Shaping a minibinder for a Roseobacter SRPBCC domain-containing protein

How does a small protein grip a surface that is part oily side chain, part exposed backbone and part charge? That is the problem posed by this site on an SRPBCC domain-containing protein from Roseobacter, where a glycine-rich helix, several strands and their neighbouring loops bring all three together. Any polar group that a binder covers loses its water and needs a new partner.

The target sequence is: MIDLLTSPAGKNPVVISAVFPASSERLFDAWTQADDLRRWFGNDPSDLSAIELDLKVGGLWRFHMRTTSNKSECLEGHYIEIRRPRRLRFSWTHVVVTHDDVVKHTPPSQVDVQFEPMGAATRLTLEHKEISTRSGRLGVGTGWHNSLKALSHLLGETV

Our 65-residue starting binder is: SAKKLKKAFEKAFEEAEKKGNYDIDPEAIKEEAPGFDVNPFDFFFYTILFPDDDDDDGFFILDRR

In silico complex, binder last:
Amino acid sequence: MIDLLTSPAGKNPVVISAVFPASSERLFDAWTQADDLRRWFGNDPSDLSAIELDLKVGGLWRFHMRTTSNKSECLEGHYIEIRRPRRLRFSWTHVVVTHDDVVKHTPPSQVDVQFEPMGAATRLTLEHKEISTRSGRLGVGTGWHNSLKALSHLLGETV
Amino acid sequence: SAKKLKKAFEKAFEEAEKKGNYDIDPEAIKEEAPGFDVNPFDFFFYTILFPDDDDDDGFFILDRR
């Protein structure tokens, strides 16, 4: 089980780091392959209805979340920097469409993920910046905390 | 009902700030707001689920056909 080190909760920007027992190539691929993302990014891999990835600078990504009777939600953004296996940067927007076709979204924010090799292991450092509200930073920080624990479980599985 | 759920998230966030990390158990939210199915990813969406009164610089409305 990995230990997550974070900036103080609520501080801008949100910073989370951990050492994973995997190569930087494996970690980078877990962040950029839909089959891996379905398994660690989300509450339940079967609940993430669709993943769209165009893995190139300026390419769009979109994760469709579950739809309720009142609304549908997705996360989306575009890739800003792709430097396999060391760095991935992308924009981040949460989009909600209500059943009466009103569309709401957050202002874009940015995620910067760095993968630093440490022998057979890798230090992952995630910075999520440009979130202007305290409650937004707390929500996103908790979401990343939970997601990175799921990534640790994915990488620890024997296939 | 939505007010109860918002209160549970706010209590959890205050706890996180005091201890200095983001280790929040989603089951603690369920205990404070029974009847809601809260998953770990709901935390990503707090600002959309519960718009802040001070979030005028936080929301855009896009018309989707």

All structures and outcomes here are computed rather than measured, with each effect judged by comparing the scores of predicted interfaces. Every mutant is made from, and compared with, the best design so far, called the baseline, which changes only where stated.

What happens with F13V+F41H+F44Y? Binder Phe13 rests on target Leu138 and Gly139, binder Phe41 meets the target's own Phe41, Gly42 and Met65, and binder Phe44 sits among target Phe41, Trp92, Val140, Gly143 and Trp144.

Result: Computed binding goes down sharply, and the binder cannot be placed reliably. Polar groups may be unwelcome on this oily surface, but no single mutation can be blamed.

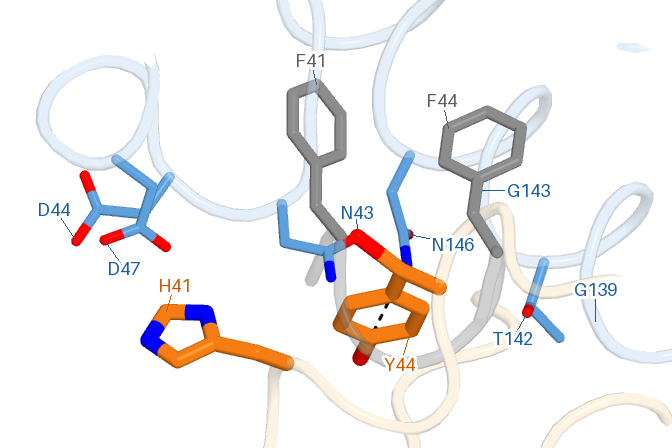
F44Y and F41H near target Asn43, Asp47 and Gly143, with old side chains gray, new ones orange and target residues blue. Each close-up shows one of several predicted models, with close polar atoms joined by dashes; the description keeps to bonds found in a majority of the models.

Does branching matter in I48L? Ile48, on the binder's third helix, lies against target His94, Val96, His105 and Thr106.

Result: The mutant scores about level with the baseline. Leucine keeps these partners except His105, so either shape seems to serve.

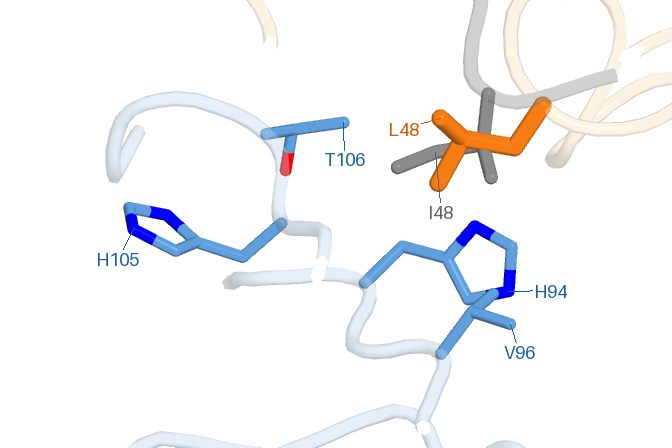
I48L beside target His94, Val96, His105 and Thr106.

How about F13N+N21V+F41T? The binder's Phe13 and Phe41 cover target Leu138 and Met65 respectively, while its loop residue Asn21 only grazes target Thr6 and Ala9.

Result: The combination is predicted to be damaging. The binder shifts, its Asn13 hydrogen-bonding to target Thr142 and its Thr41 to target Asn43. These bonds probably fail to repay the lost nonpolar contact.

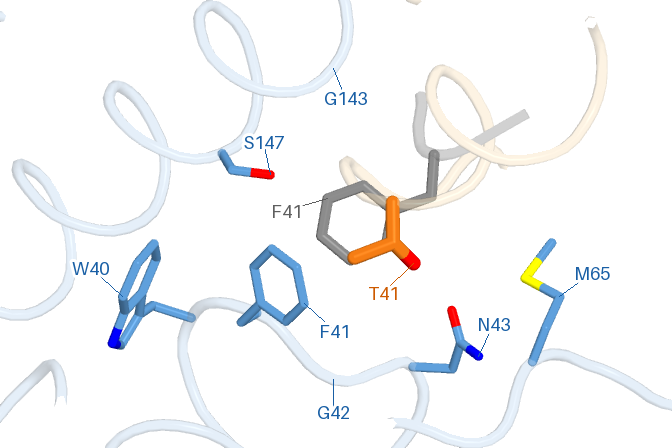
F41T near target Phe41, Gly42, Asn43 and Met65.

What would you expect from T47L? Binder Thr47, in the third helix, brushes target Thr106, Thr133, Ser135 and Gly136.

Result: Computed binding hardly moves. Leucine merely skims target Ser135 and Gly136, apparently finding little to bury itself against.

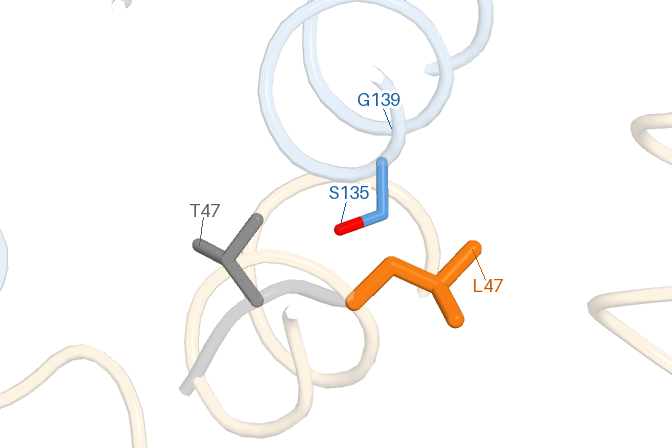
T47L near target Ser135 and Gly139, with the old binder overlaid on the new pose.

Where does F41R+Y46K+F59V+L62A take us? Binder Phe41 covers the patch around target Met65, and binder Tyr46 touches target Ser135. Phe59 and Leu62, in the binder's tail, have no regular partners.

Result: This is expected to be a weaker binder. In a shifted pose, its Arg41 leaves the patch for target Asn43 and its Lys46 loses touch. The tail gains contacts with target Val103, Lys104 and His105, which seemingly cannot offset what the helix gives up.

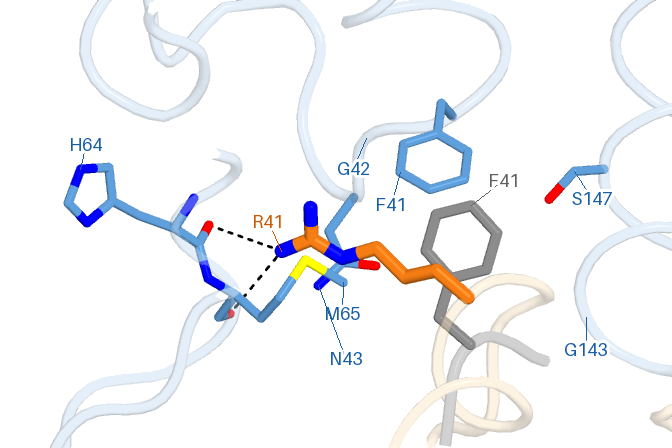
F41R near target Phe41, Gly42, Asn43 and Met65.

Does adding a hydroxyl with F60Y make a difference? Binder Phe60 lies just within reach of target Val103 and Lys104.

Result: The mutation is predicted to be tolerated, without gain. The tyrosine makes no lasting target contact, which probably explains the indifference.

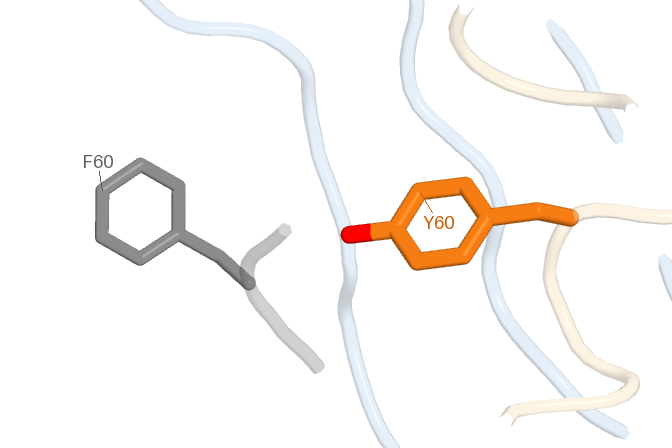
F60Y, with the old binder overlaid on the new pose and no target residue near enough to draw.

What of F13R+E14V+L49R? Binder Phe13 covers target Leu138 and Gly139, whereas binder Glu14 and Leu49 only graze target Arg134 and Lys71 respectively.

Result: The mutant scores below the baseline. The binder repositions, its Arg13 retains only target Leu138, and the other two new residues make no persistent contact. Losing the ring is a plausible cause, though not an isolated one.

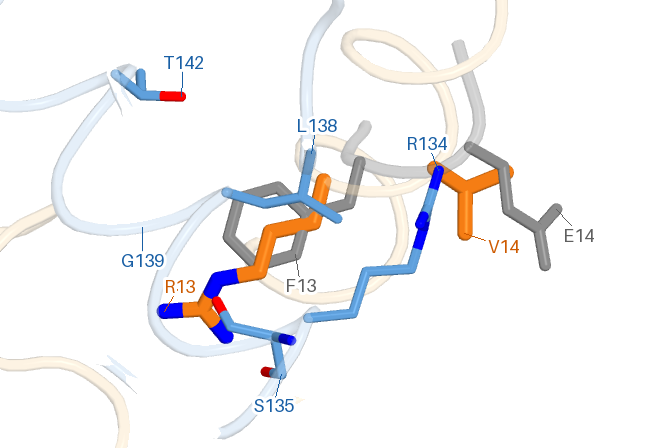
F13R and E14V near target Arg134, Leu138 and Gly139.

And if that ring is enlarged, in F13W+F60H+L62S? Along with binder Phe13, which lies on target Leu138 and Gly139, this replaces the binder's lightly engaged Phe60 and unengaged Leu62.

Result: It is inferior by the score. Yet binder Trp13 keeps the old partners, adds target Ser135 and hydrogen-bonds to target Thr142, while binder His60 reaches target His105. The contacts do not explain the decline.

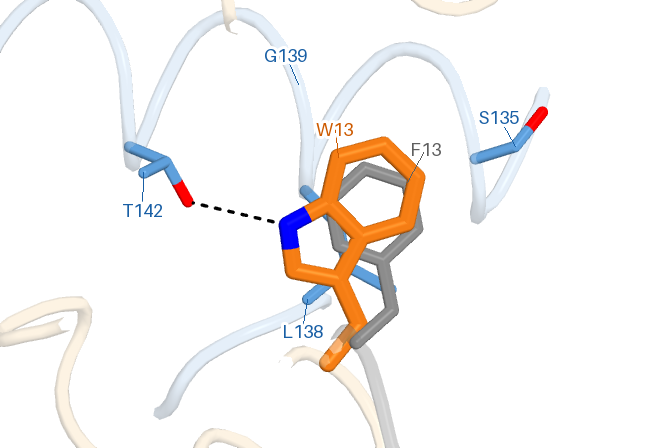
F13W beside target Ser135, Leu138, Gly139 and Thr142.

What follows from F60A, which removes the binder ring that skims target Val103 and Lys104?

Result: Computed binding is essentially unchanged. Alanine, like tyrosine, finds no steady partner, suggesting that this side chain contributes little.

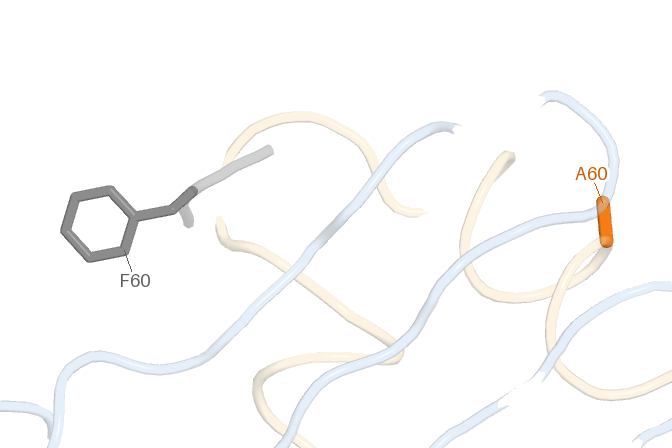
F60A, with the old binder superimposed on the new pose and no target residue in drawing range.

How does P40V fare? Pro40 opens the binder's third helix, touching target Asn43 and Asn146 and making a backbone hydrogen bond to the latter.

Result: Computed binding goes up, and this mutant becomes the baseline. Valine touches both asparagines and also target Gly42 and Gly143, while target Asn146 now bonds to the backbone of binder Ile24. Glycines leave room for a neighbour's side chain, and valine's methyl groups probably fill it.

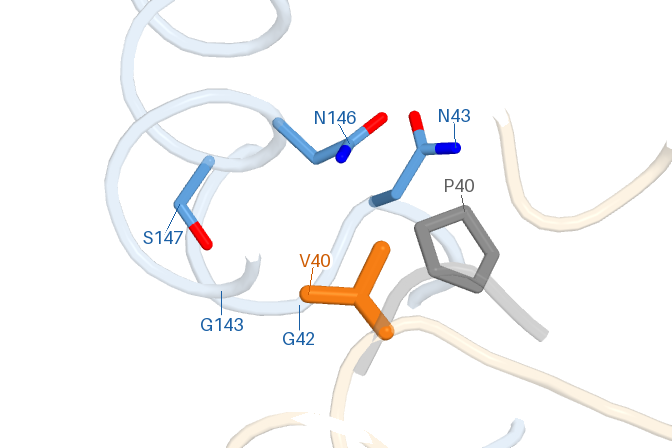
P40V among target Gly42, Asn43, Gly143 and Asn146.

What does T47L do on this new baseline? Binder Thr47 still sits at the fringe of target Thr106, Thr133, Ser135 and Gly136.

Result: This time it is predicted to be damaging. Leucine's contacts stay faint, while binder Phe43 loses target Gly139 and binder Gly20 loses a hydrogen bond to target Thr6. The extra bulk may disturb the fit in one background and be absorbed in another.

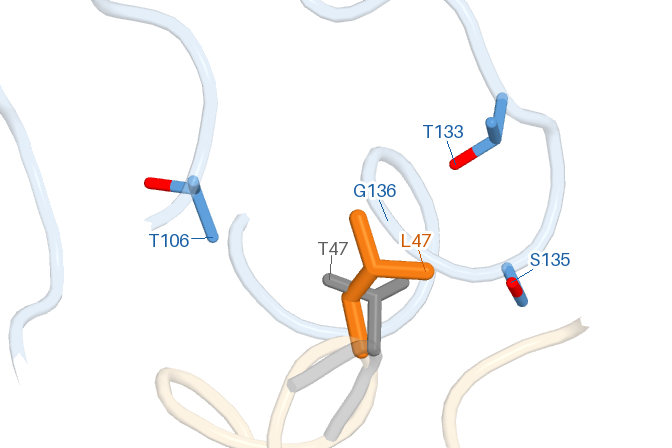
T47L near target Thr106, Thr133, Ser135 and Gly136.

Will the target notice I61L? Ile61, in the binder's tail, has only a glancing contact with target Lys71.

Result: The two designs score about alike. Leucine has no consistent partner, so its shape probably matters little.

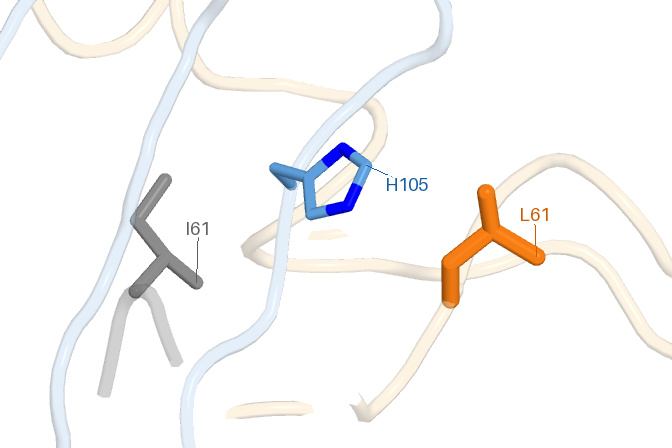
I61L near target His105, with the old binder overlaid on the new pose.

Now, what about D25T+F41L+F45I+I61L? Binder Phe41 currently touches target Phe41, Gly42, Asp47, Leu48, Met65 and Leu75, and binder Phe45 spans target Met65, Glu73, Cys74, Leu75 and His94. The binder's Asp25 and Ile61 make little or no contact.

Result: The mutant is superior by the score, and all four mutations enter the baseline. Binder Leu41 keeps target Phe41, Gly42, Asp47 and Met65, binder Ile45 keeps Met65 and His94, and binder Thr25 brushes target Asn146. Smaller aliphatic groups may fit more comfortably, but the shrinking contacts do not explain the gain, and credit stays with the set.

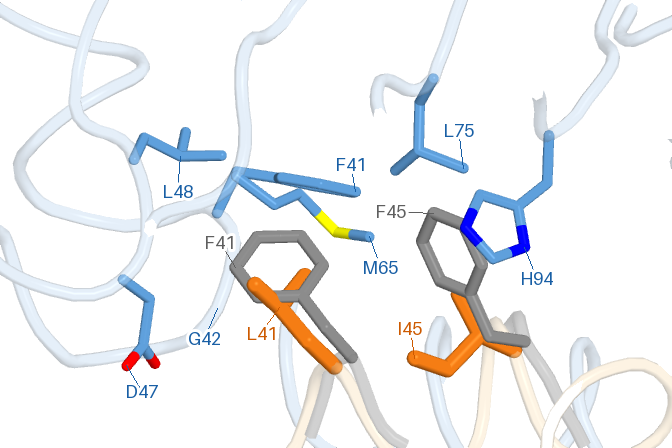
F41L and F45I near target Phe41, Met65, Leu75 and His94.

What would you predict for G20N+Y22T+F44N+L61Y? Binder Tyr22 lies between the target's N-terminal segment and glycine-rich helix, hydrogen-bonded to the backbone of target Gly10. Binder Phe44 meets target Phe41, Trp92 and Trp144. Binder Gly20 skims target residues 6 to 9, and binder Leu61 is unengaged.

Result: It scores far below the baseline, with no trustworthy pose. Removing two well-embedded rings is the likeliest cause, though their shares cannot be separated.

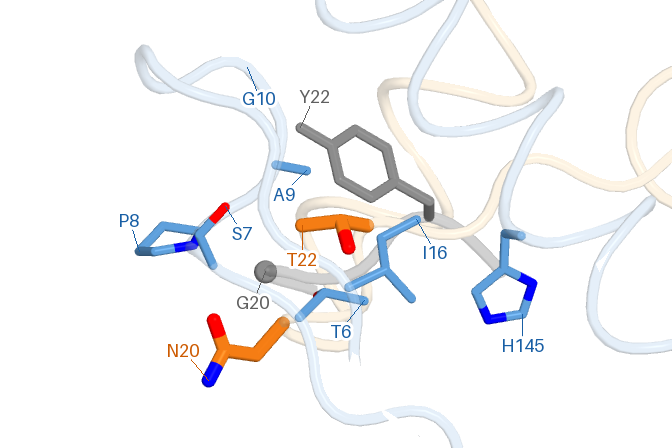
Y22T and G20N overlaid on the earlier design's pose, near target Thr6, Ala9, Gly10 and His145.

What does L62S do by itself? Leu62, near the end of the binder's tail, has no regular partner on the target.

Result: The mutation is predicted to be tolerated, neither helping nor hurting. Serine only grazes target Val103, so this position probably has little say. That also hints that L62S alone did not cause the decline of F13W+F60H+L62S, although the baseline has since changed.

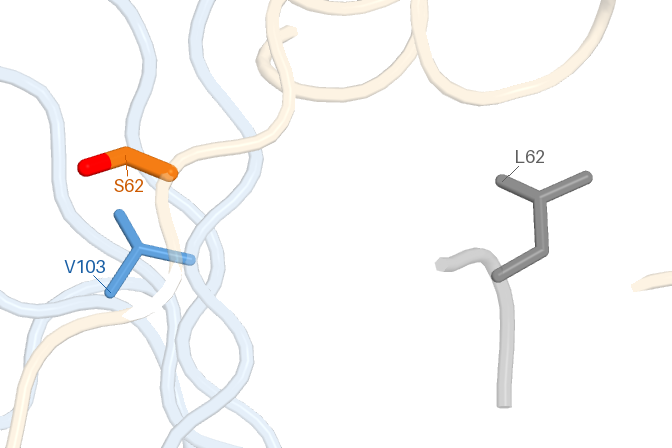
L62S near target Val103, with the old binder overlaid on the new pose.

How will N39H+F44V+I48H compare? Binder Asn39 hydrogen-bonds to target Asp47, binder Phe44 occupies the target's aromatic cluster, and binder Ile48 touches target His94, His105 and Thr106.

Result: A much weaker binder is expected, and its position is too uncertain to read contacts from. All three mutants lacking binder Phe44 behave this way, which implicates that ring, although each carries other mutations.

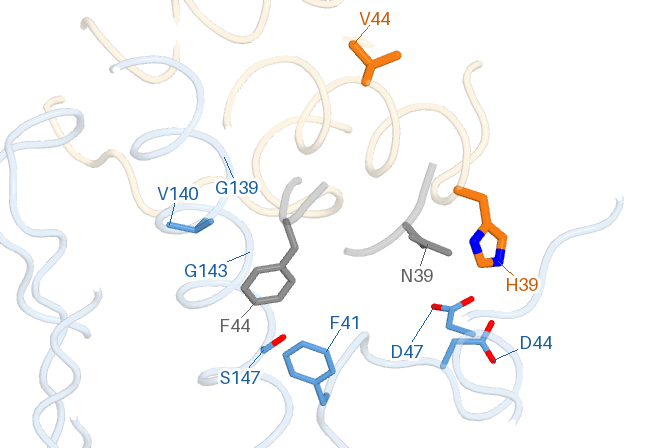
F44V and N39H overlaid on the earlier design's pose, near target Phe41, Asp47, Val140 and Gly143.

What comes of N39S+I48L+P51Q? Again we start from binder Asn39 bonded to target Asp47, and binder Ile48 against target His94, His105 and Thr106. Pro51, in the loop after the binder's third helix, has no lasting contact.

Result: The combination is predicted to be advantageous, and all three mutations join the baseline. Binder Ser39 preserves the bond to target Asp47. Target Lys104 now touches binder Leu48, lightly meets binder Gln51 and forms a salt bridge with binder Asp52. Removing proline may free the loop to make that charge pair. I48L alone was neutral on an earlier baseline, and no single mutation can claim the gain.

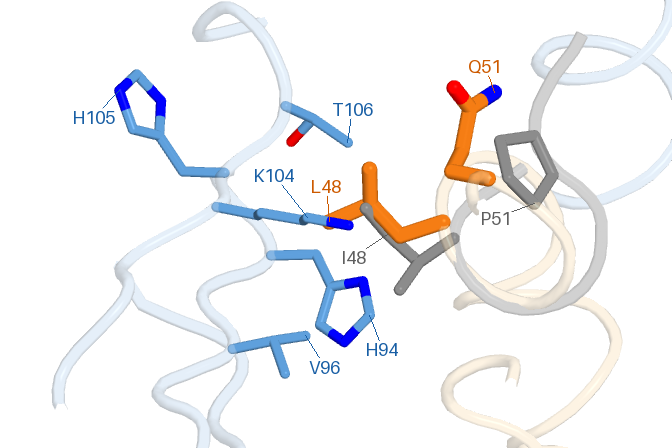
I48L and P51Q near target His94, Lys104, His105 and Thr106.

Where does Y22N land? Binder Tyr22 touches target Thr6, Ala9, Val14, Leu138, Gly141, Thr142 and His145, and hydrogen-bonds to the backbone of target Gly10.

Result: Computed binding goes down. Asparagine keeps only target Ala9, Gly141 and His145, and the hydrogen bond is gone. It is probably too short to span the space that tyrosine fills.

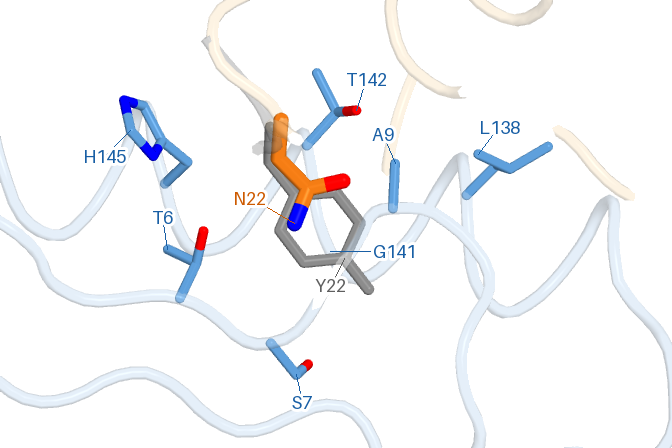
Y22N near target Thr6, Ala9, Leu138, Gly141 and His145.

The best design overall carries D25T+N39S+P40V+F41L+F45I+I48L+P51Q+I61L. It scores far above the starting binder, and its interface is predicted with confidence.

Its sequence is: SAKKLKKAFEKAFEEAEKKGNYDITPEAIKEEAPGFDVSVLDFFIYTLLFQDDDDDDGFFLLDRR

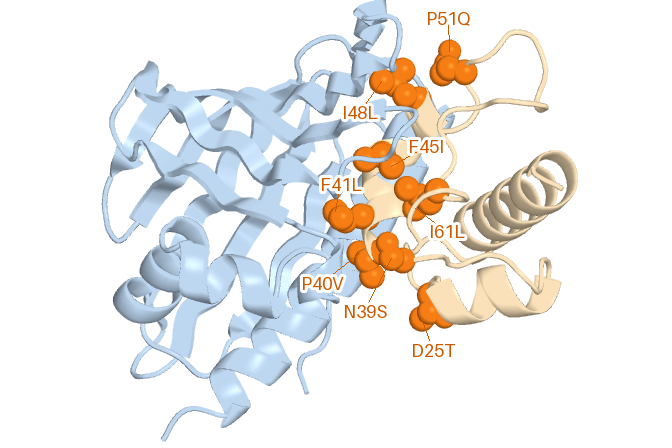
The whole final complex, with the target pale blue, the binder pale orange and side chains that differ from the start as orange spheres.

So what does this target want from a binder? The predictions favor aromatic anchors: binder Phe44 among target Phe41, Trp92 and Trp144, and binder Tyr22 reaching the backbone of target Gly10. They also favor keeping binder Phe13 on target Leu138 and Gly139, although of these three rings only Tyr22 was changed alone. Along the binder's third helix they favor medium aliphatic side chains, with Val40 against the target's glycines and, on the evidence of combinations, Leu41, Ile45 and Leu48 across the surface around target Met65 and His94.

Around that core, the favored model gives polar groups matching partners. Binder Glu17, Asp23 and Asp52 pair with target Arg134, Lys149 and Lys104 respectively, while binder Ser39 and Arg64 meet target Asp47. Binder positions 60 to 62 appear permissive. The predictions argue against replacing binder Phe44, shortening binder Tyr22, putting polar or charged groups at binder positions 13 and 41, or enlarging binder Thr47 to leucine once Val40 is in place.